Nanobody edits against an Apilactobacillus cold shock protein

The target is a cold shock protein from Apilactobacillus, a member of a family of small proteins that bind single-stranded nucleic acids.

Target sequence: MIKGKVNNFNPDHDFGFLKGEDKNKVFFHGSAVENKTRNEIEIGQQVEYQIAQGMKGPQAVKIRVID

Starting nanobody (VHH) sequence: QVQLVESGGALVQPGGSLRLSCAASGFTDSILDMRWYRQAPGKEREWVAAINFVIDKTTYEDSVKGRFTISRDDARNTVYLQMNSLKPEDTAVYYCAALSLRRDSSGRNIDFREHWGQGTQVTVSS

This is the structural model for those sequences.
């Protein structure tokens, strides 16, 4: 599991970026967050996640908010 | 160089059907979703329908569910809005929008960008 934070998130589009310890942004769709609904996702929340290859490039999957 | 071009707007009688098209061209970014909005005279622009290319899901505003269908062709980057059982309340300029993911030359993610078409007029009148 990779650790990082929610860098930004737009609940209307349900997309955002996570930022890991390497400072790179990884895009995610809110449905990949397992323990929060899209209206509960907030900038700065700490997360654990995995990276998978999607049809639109790498994306975060199996995301859990841990704080 | 990025363009969204809507077509298919027309004058139609109540109960009729129209099919709108939105062709996307010139994109080097990944298109994440495409959406239809509409704006009637004197009203704020409202969301109508969306197709999400990351999760392959369509969604609709409640007043159009069962009457409107958003779809894409096999070539992708072109979406349609099939509008059936049209009502005078559907009269509006219909806009296509796309959200893309912009990356730099090394492939690192920069931001999301919104793109808008010019709109196509739909008029439902007896």
């Amino acid at each position: 599991m990779i650790k990082g934070k929610v860098n930004n998130f737009n609940p209307d589009h349900d997309f955002g970026f996570l930022k890991g310890e390497d400072k790179n942004k990884v895009f995610f769709h809110g449905s990949a967050v397992e323990n929060k609904t899209r209206n509960e996702i907030e900038i700065g929340q700490q997360v654990e996640y995995q990276i998978a290859q999607g049809m639109k490039g790498p994306q975060a999957v199996k995301i859990r908010v841990i704080d | 160089q990025v363009q969204l071009v809507e077509s298919g707007g027309a004058l139609v009688q109540p109960g009729g059907s129209l099919r709108l098209s939105c062709a996307a061209s010139g994109f080097t970014d990944s298109i994440l979703d495409m959406r239809w909005y509409r704006q009637a005279p004197g009203k704020e622009r409202e969301w109508v329908a969306a197709i999400n290319f990351v999760i392959d899901k369509t969604t609709y505003e409640d007043s159009v569910k069962g009457r409107f269908t958003i779809s894409r062709d096999d070539a992708r980057n072109t979406v349609y809005l099939q509008m059936n059982s049209l009502k005078p309340e559907d009269t509006a300029v219909y806009y296509c929008a796309a959200l893309s993911l912009r990356r730099d030359s090394s492939g690192r993610n920069i931001d999301f960008r919104e793109h808008w078409g010019q709109g196509t007029q739909v008029t439902v009148s007896s």

The site centers on the target's strand residues F15, F17, F27 and H29, an aromatic patch bordered by N10, D12, H13, K25 and K56. The starting binder covers it with L32 from CDR1, V54 and I55 from CDR2, and L99, L101 and F112 from CDR3. Numbering is sequential along each chain and follows no antibody scheme.

All structures and effects described here are computed predictions, and none has been measured. Each candidate is compared with the parent sequence, the best design up to that point.

Within the binder, I110→T is predicted to decrease affinity sharply. In CDR3, I110 hydrogen-bonds to target K25 through its backbone. Threonine could make the same bond, yet the candidate has no reliable placement on the target, so the more hydrophobic isoleucine may help shape the loop.

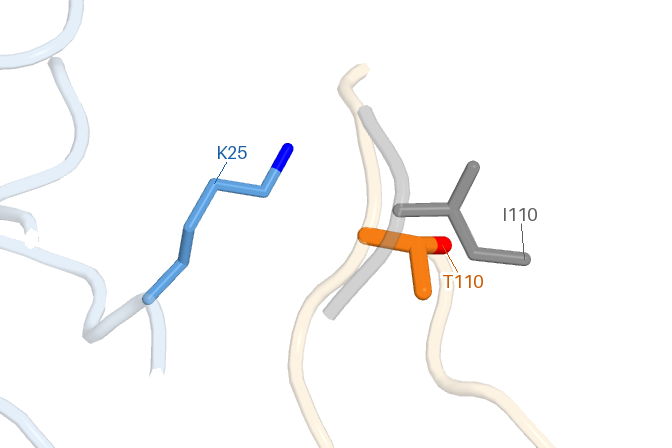
I110→T beside target K25, with the old side chain gray, the new one orange and target residues blue. In every panel, a dashed line is a polar contact in that particular model; the text follows the consensus of the predictions, so the two can differ.

The I110→T + E114→D candidate's modelled grip is far looser than the parent's. The added edit shortens a CDR3 acid that hydrogen-bonds to target H13. No clear binding mode emerges, but I110→T does that alone, so little can be concluded about aspartate.

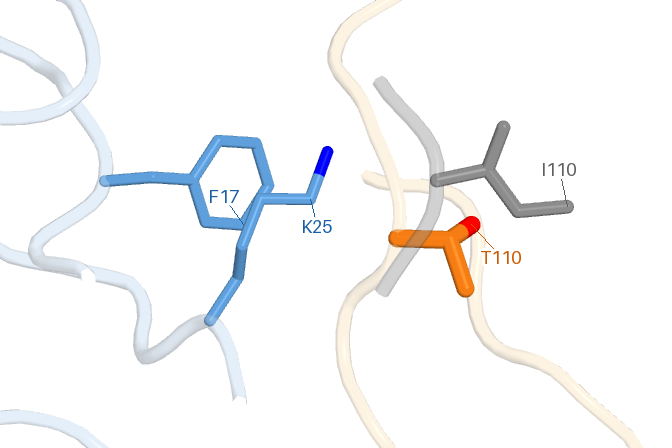
I110→T with target F17 and K25.

L99→F is a large predicted loss for binding. L99 in CDR3 rests against target H13 and F15. Phenylalanine could in principle stack with either ring, but the candidate finds no dependable pose, perhaps because the loop as it stands cannot accommodate the extra bulk.

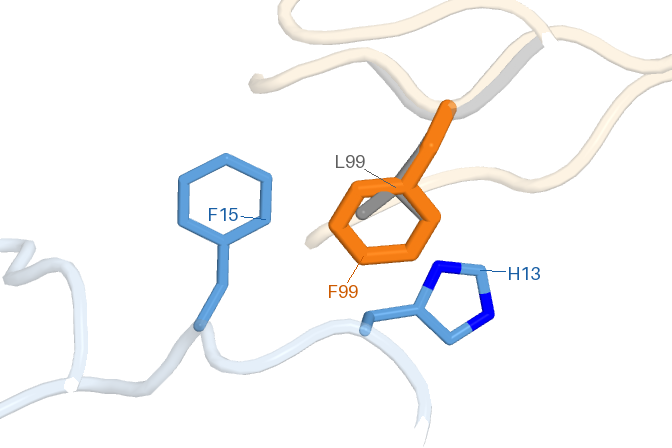
L99→F, laid onto the parent's pose, with target H13 and F15.

Relative to the parent sequence, L99→F + N109→Y greatly reduces computed binding. N109 in CDR3 lies against target F17 and K25 and hydrogen-bonds to the K25 backbone. Tyrosine replaces that compact amide with a large ring. The pose is uncertain, and tyrosine's effect cannot be separated from that of L99→F.

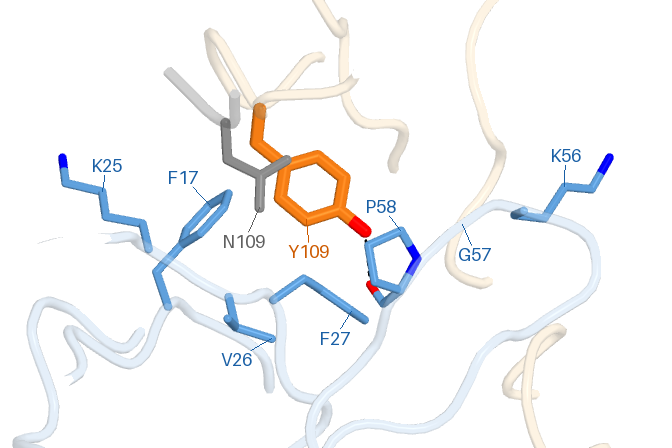
N109→Y among target residues including F17, K25, F27 and K56.

D111→G gives a steep drop in predicted affinity. D111 in CDR3 only grazes target F17, so its contacts do not explain why the candidate lacks a settled pose. Glycine frees the backbone and may leave this version of the loop less ordered.

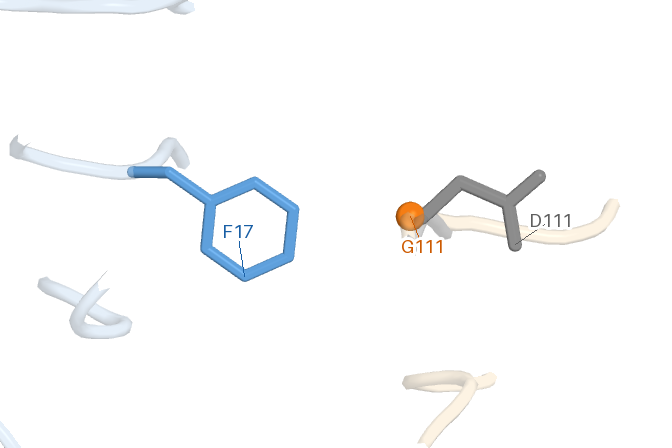
D111→G next to target F17.

Modelled against the target, D111→G + E114→D shows a large loss in affinity. The pair removes the side chain near target F17 and shortens the one bonded to target H13. As with glycine alone, the binder cannot be placed with confidence.

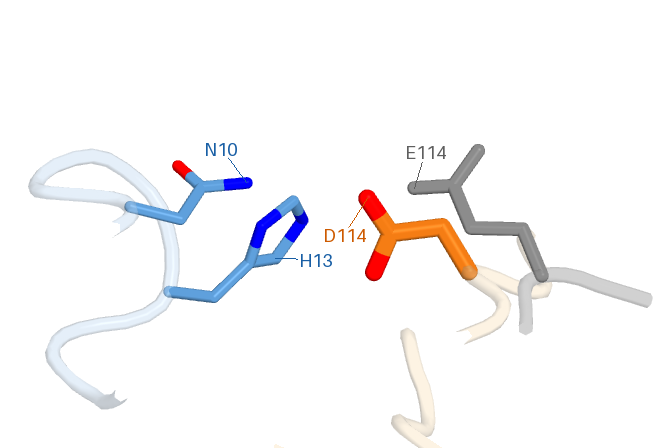
E114→D with target N10 and H13.

In CDR1, S30→F greatly decreases the binder's expected affinity. The small, polar serine sits against target K56, and the phenylalanine candidate has no convincing fit. A bulky ring may be hard to house at this edge of the site.

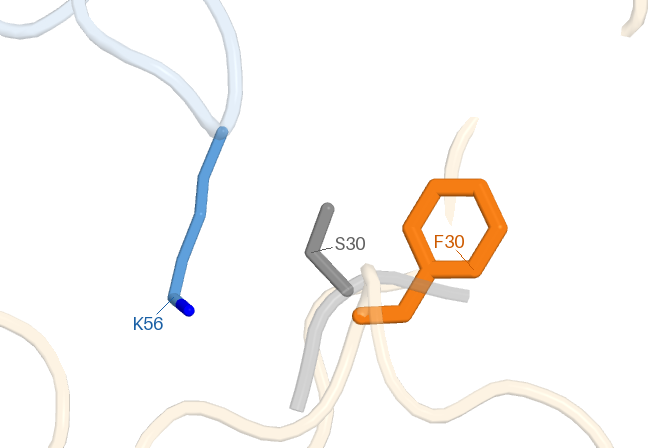
S30→F beside target K56.

The L99→F + D111→G candidate's predicted grip is tighter than before, and it replaces the starting design as the parent sequence. F99 keeps leucine's contacts with target H13 and F15 and also reaches N10, while G111 still only brushes target F17. Elsewhere, binder R35 gains a salt bridge to target D12, although L32 loses its contact with target K56 and I110 its backbone bond to target K25.

Each edit alone is a large predicted loss, so the benefit belongs to the combination. One plausible reading is that glycine lets CDR3 adjust around the larger ring, which in turn anchors the more flexible loop.

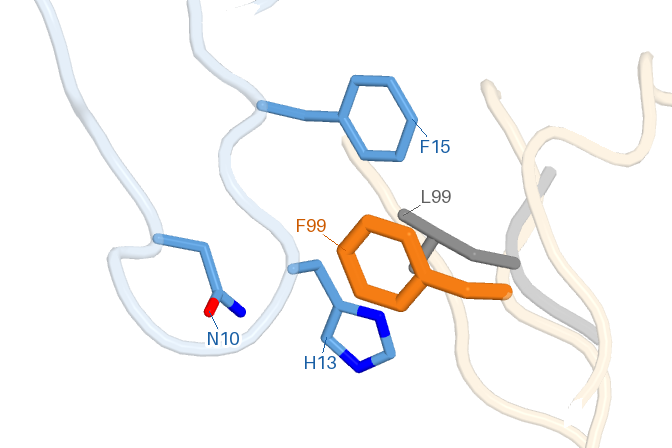
L99→F with target N10, H13 and F15.

E114→D is a computed gain for binding and is carried forward. In this parent, E114 makes only marginal contact with target H13, as does D114 after the edit, and binder F112 loses its packing against target F27. These contacts do not explain the gain. Since the same edit rescues neither I110→T nor D111→G, its value may depend on the surrounding loop.

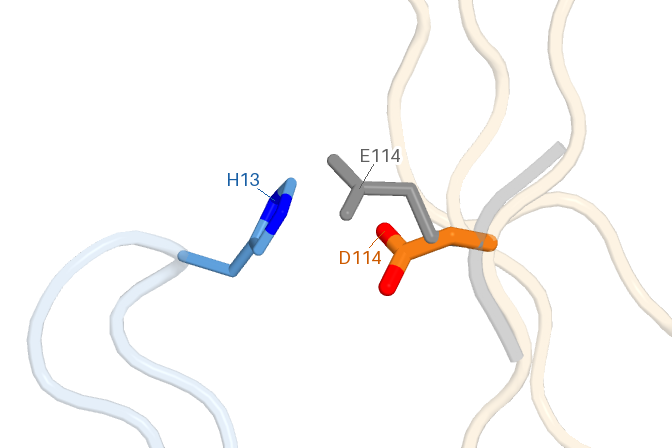
E114→D beside target H13.

Compared with the new parent sequence, D114→S strongly reduces predicted binding. Aspartate's light touch on target H13 gives way to no consistent contact at all. The loss is large for so faint an interaction, which suggests that the negative charge matters, through either electrostatics or loop shape.

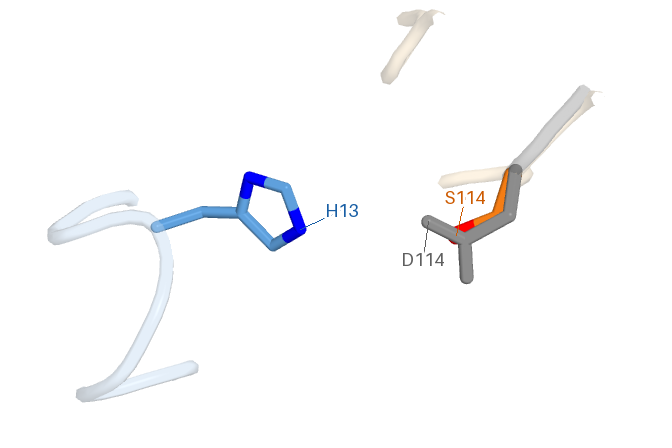
D114→S beside target H13.

L32→H brings a large loss in modelled affinity. In this parent, L32 of CDR1 packs against target F15 and, once again, K56. With histidine there is no trustworthy pose, and a polar ring is probably a poor substitute for leucine between a phenyl group and a lysine's hydrocarbon chain.

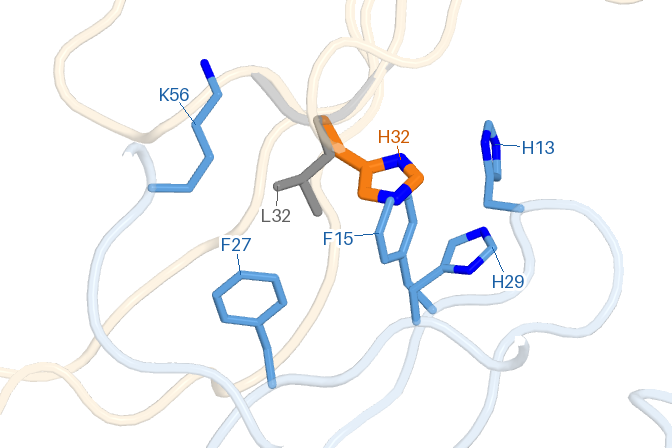
L32→H, laid onto the parent's pose, with target residues including F15, F27 and K56.

Against the target, G111→V + F112→V shows a severe predicted loss in affinity. F112 in CDR3 spans target F15, G16 and F17, where the glycine leaves room for a broad ring. Valine offers less surface at 112 and restricts the backbone at 111. Either edit could account for the unresolved binding mode.

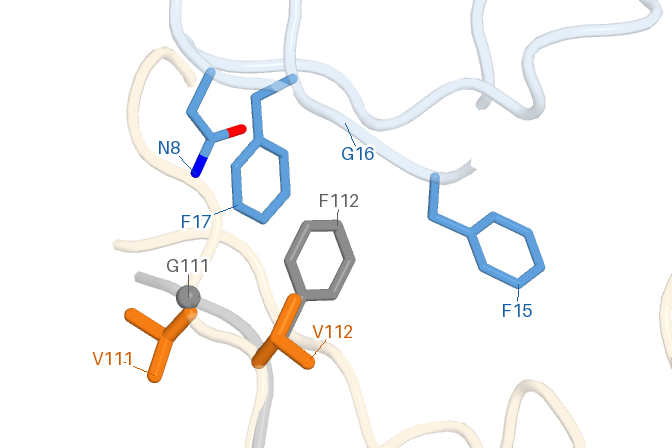
G111→V + F112→V, laid onto the parent's pose, with target N8, F15, G16 and F17.

On its own, F112→L sharply decreases computed affinity. Leucine is still hydrophobic, but the packing over target F15, G16 and F17 gives way to an uncertain pose. This position appears to need the size or flat face of an aromatic ring.

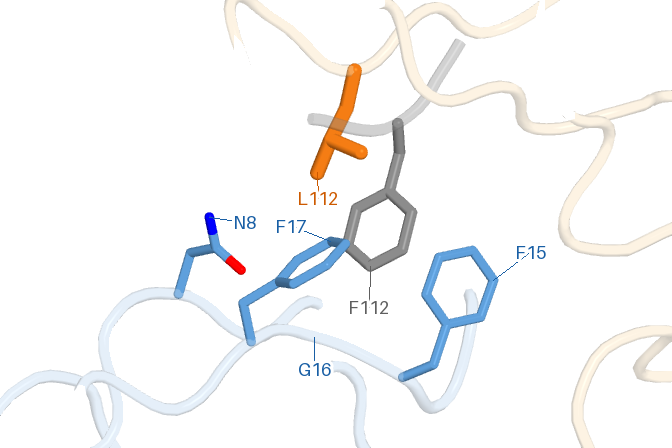
F112→L with target N8, F15, G16 and F17.

The V54→Y candidate's expected grip is looser than before. In CDR2, tyrosine retains valine's packing on target F15 and F27, adds H29 and Q59, and hydrogen-bonds to Q59. However, hydrogen bonds disappear between the binder's I31 backbone and target K56, binder N52 and target H29, and binder N109 and the target's K25 backbone. The larger residue seems to win local contacts by shifting the rest of the interface.

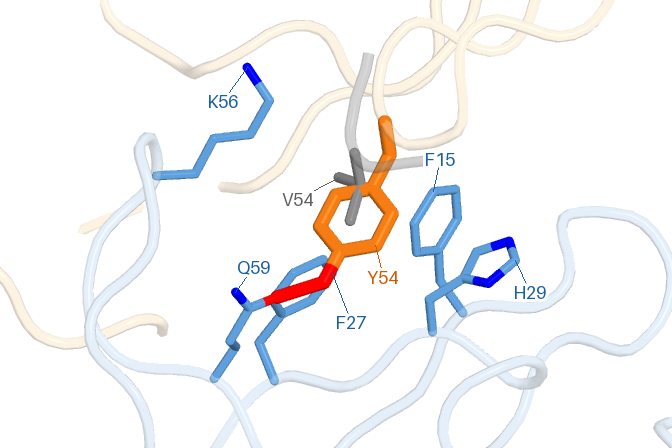
V54→Y with target F15, F27, H29, K56 and Q59.

F99→K is a heavy predicted loss for binding. The ring lying on target H13 and F15 becomes a flexible, positively charged chain, and no firm placement remains. Burying a charge against this aromatic surface is likely to be costly.

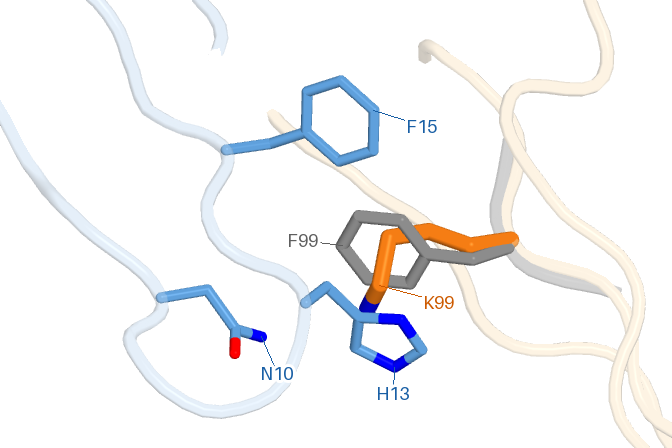
F99→K, laid onto the parent's pose, with target N10, H13 and F15.

Relative to the parent sequence, F99→L + G111→E greatly reduces modelled binding and leaves the pose in doubt. It restores leucine at the position facing target H13 and F15 and an acid at the one near F17. Undoing the phenylalanine and glycine pairing is the likely cause, though neither edit is isolated here.

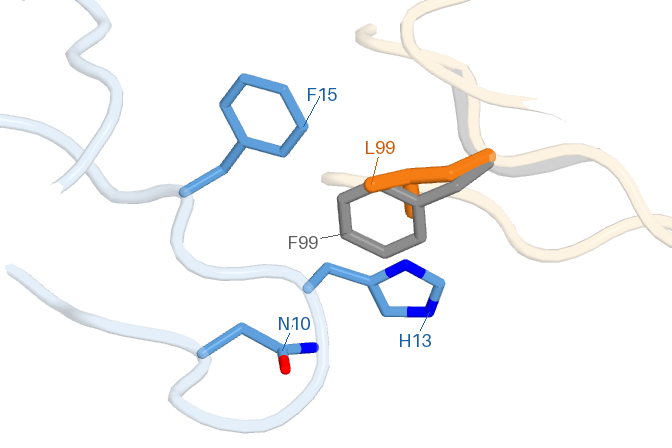
F99→L, laid onto the parent's pose, with target N10, H13 and F15.

G111→Y leads to a large fall in predicted affinity. G111 hardly meets target F17, and although tyrosine might seem a natural partner for that ring, no credible complex forms. Alongside F99, this position probably contributes through small size or backbone freedom.

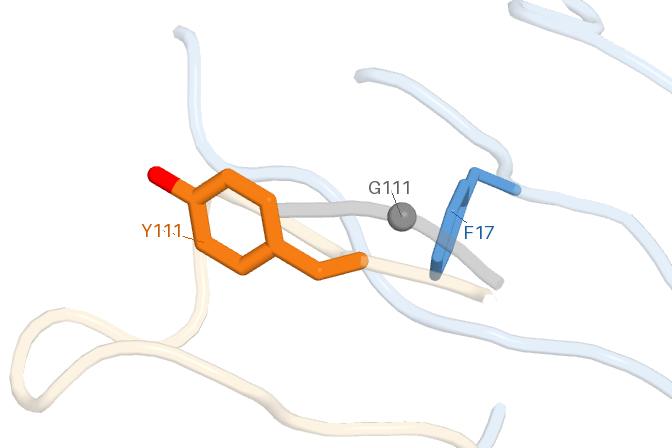
G111→Y, laid onto the parent's pose, beside target F17.

Modelled against the target, I110→V + G111→A shows a large loss in affinity. Both edits are conservative, and the parent residues only skim target K25 and F17, respectively, yet the candidate has no well-defined pose. Direct contacts do not account for this, and either edit may disturb the shape of CDR3.

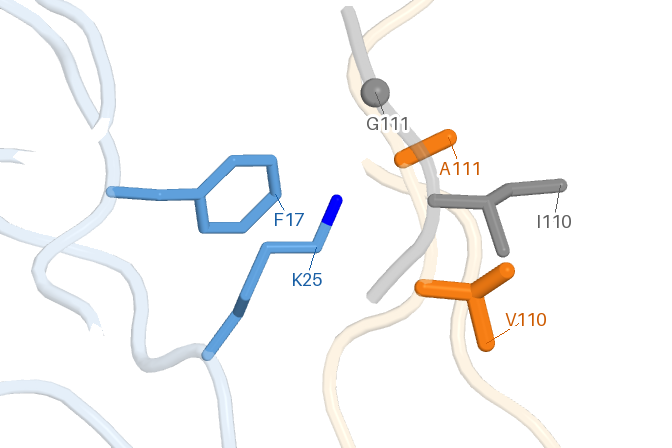
I110→V + G111→A with target F17 and K25.

Within CDR3, R113→A increases predicted affinity and is kept. Neither arginine nor alanine holds a lasting contact with the target, so the effect appears indirect. Removing a long, charged side chain between binder F112 and D114 may help the loop settle.

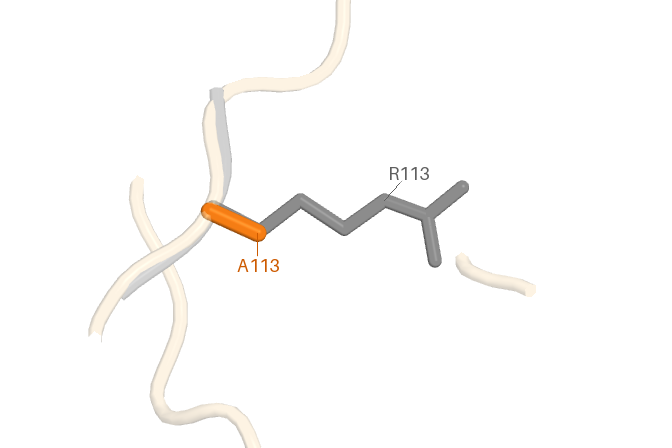
R113→A, with no target residue close enough to be drawn.

The best design overall carries L99→F + D111→G + R113→A + E114→D. It is predicted to bind far better than the starting nanobody, and its interface is modelled with confidence.

Final sequence: QVQLVESGGALVQPGGSLRLSCAASGFTDSILDMRWYRQAPGKEREWVAAINFVIDKTTYEDSVKGRFTISRDDARNTVYLQMNSLKPEDTAVYYCAAFSLRRDSSGRNIGFADHWGQGTQVTVSS

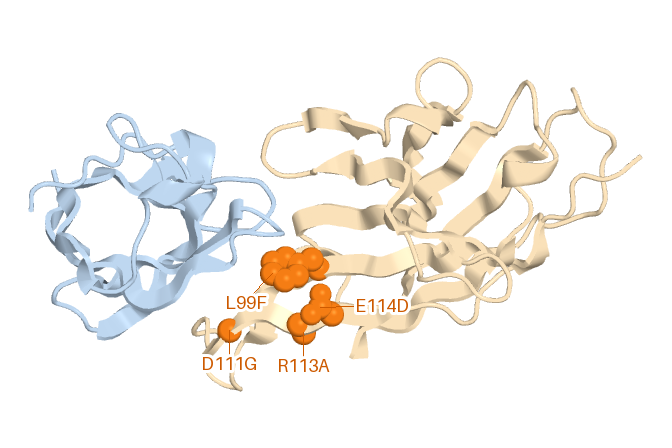
The whole final complex, with the target pale blue, the binder pale orange and side chains that differ from the start as orange spheres.

The predictions favor a binder that covers the target's F15, F17 and F27 with closely fitted hydrophobic side chains: phenylalanine at 99 and 112, leucine at 32 and a compact valine at 54, supported by the unedited L101. Polar contacts surround that core. Binder R35 pairs with target D12, D33 and R35 bond to target H13, N52 to target H29, N109 to the target's K25 backbone, and R103 and the I31 backbone to target K56.

They also favor particular CDR3 residues that scarcely meet the target: isoleucine at 110, glycine at 111 together with F99, alanine at 113 and aspartate at 114. They disfavor polar or charged replacements at 32 and 99, smaller side chains at 112, bulky rings at 30, 54 and 111, loss of the acid at 114, and either F99 or G111 without the other.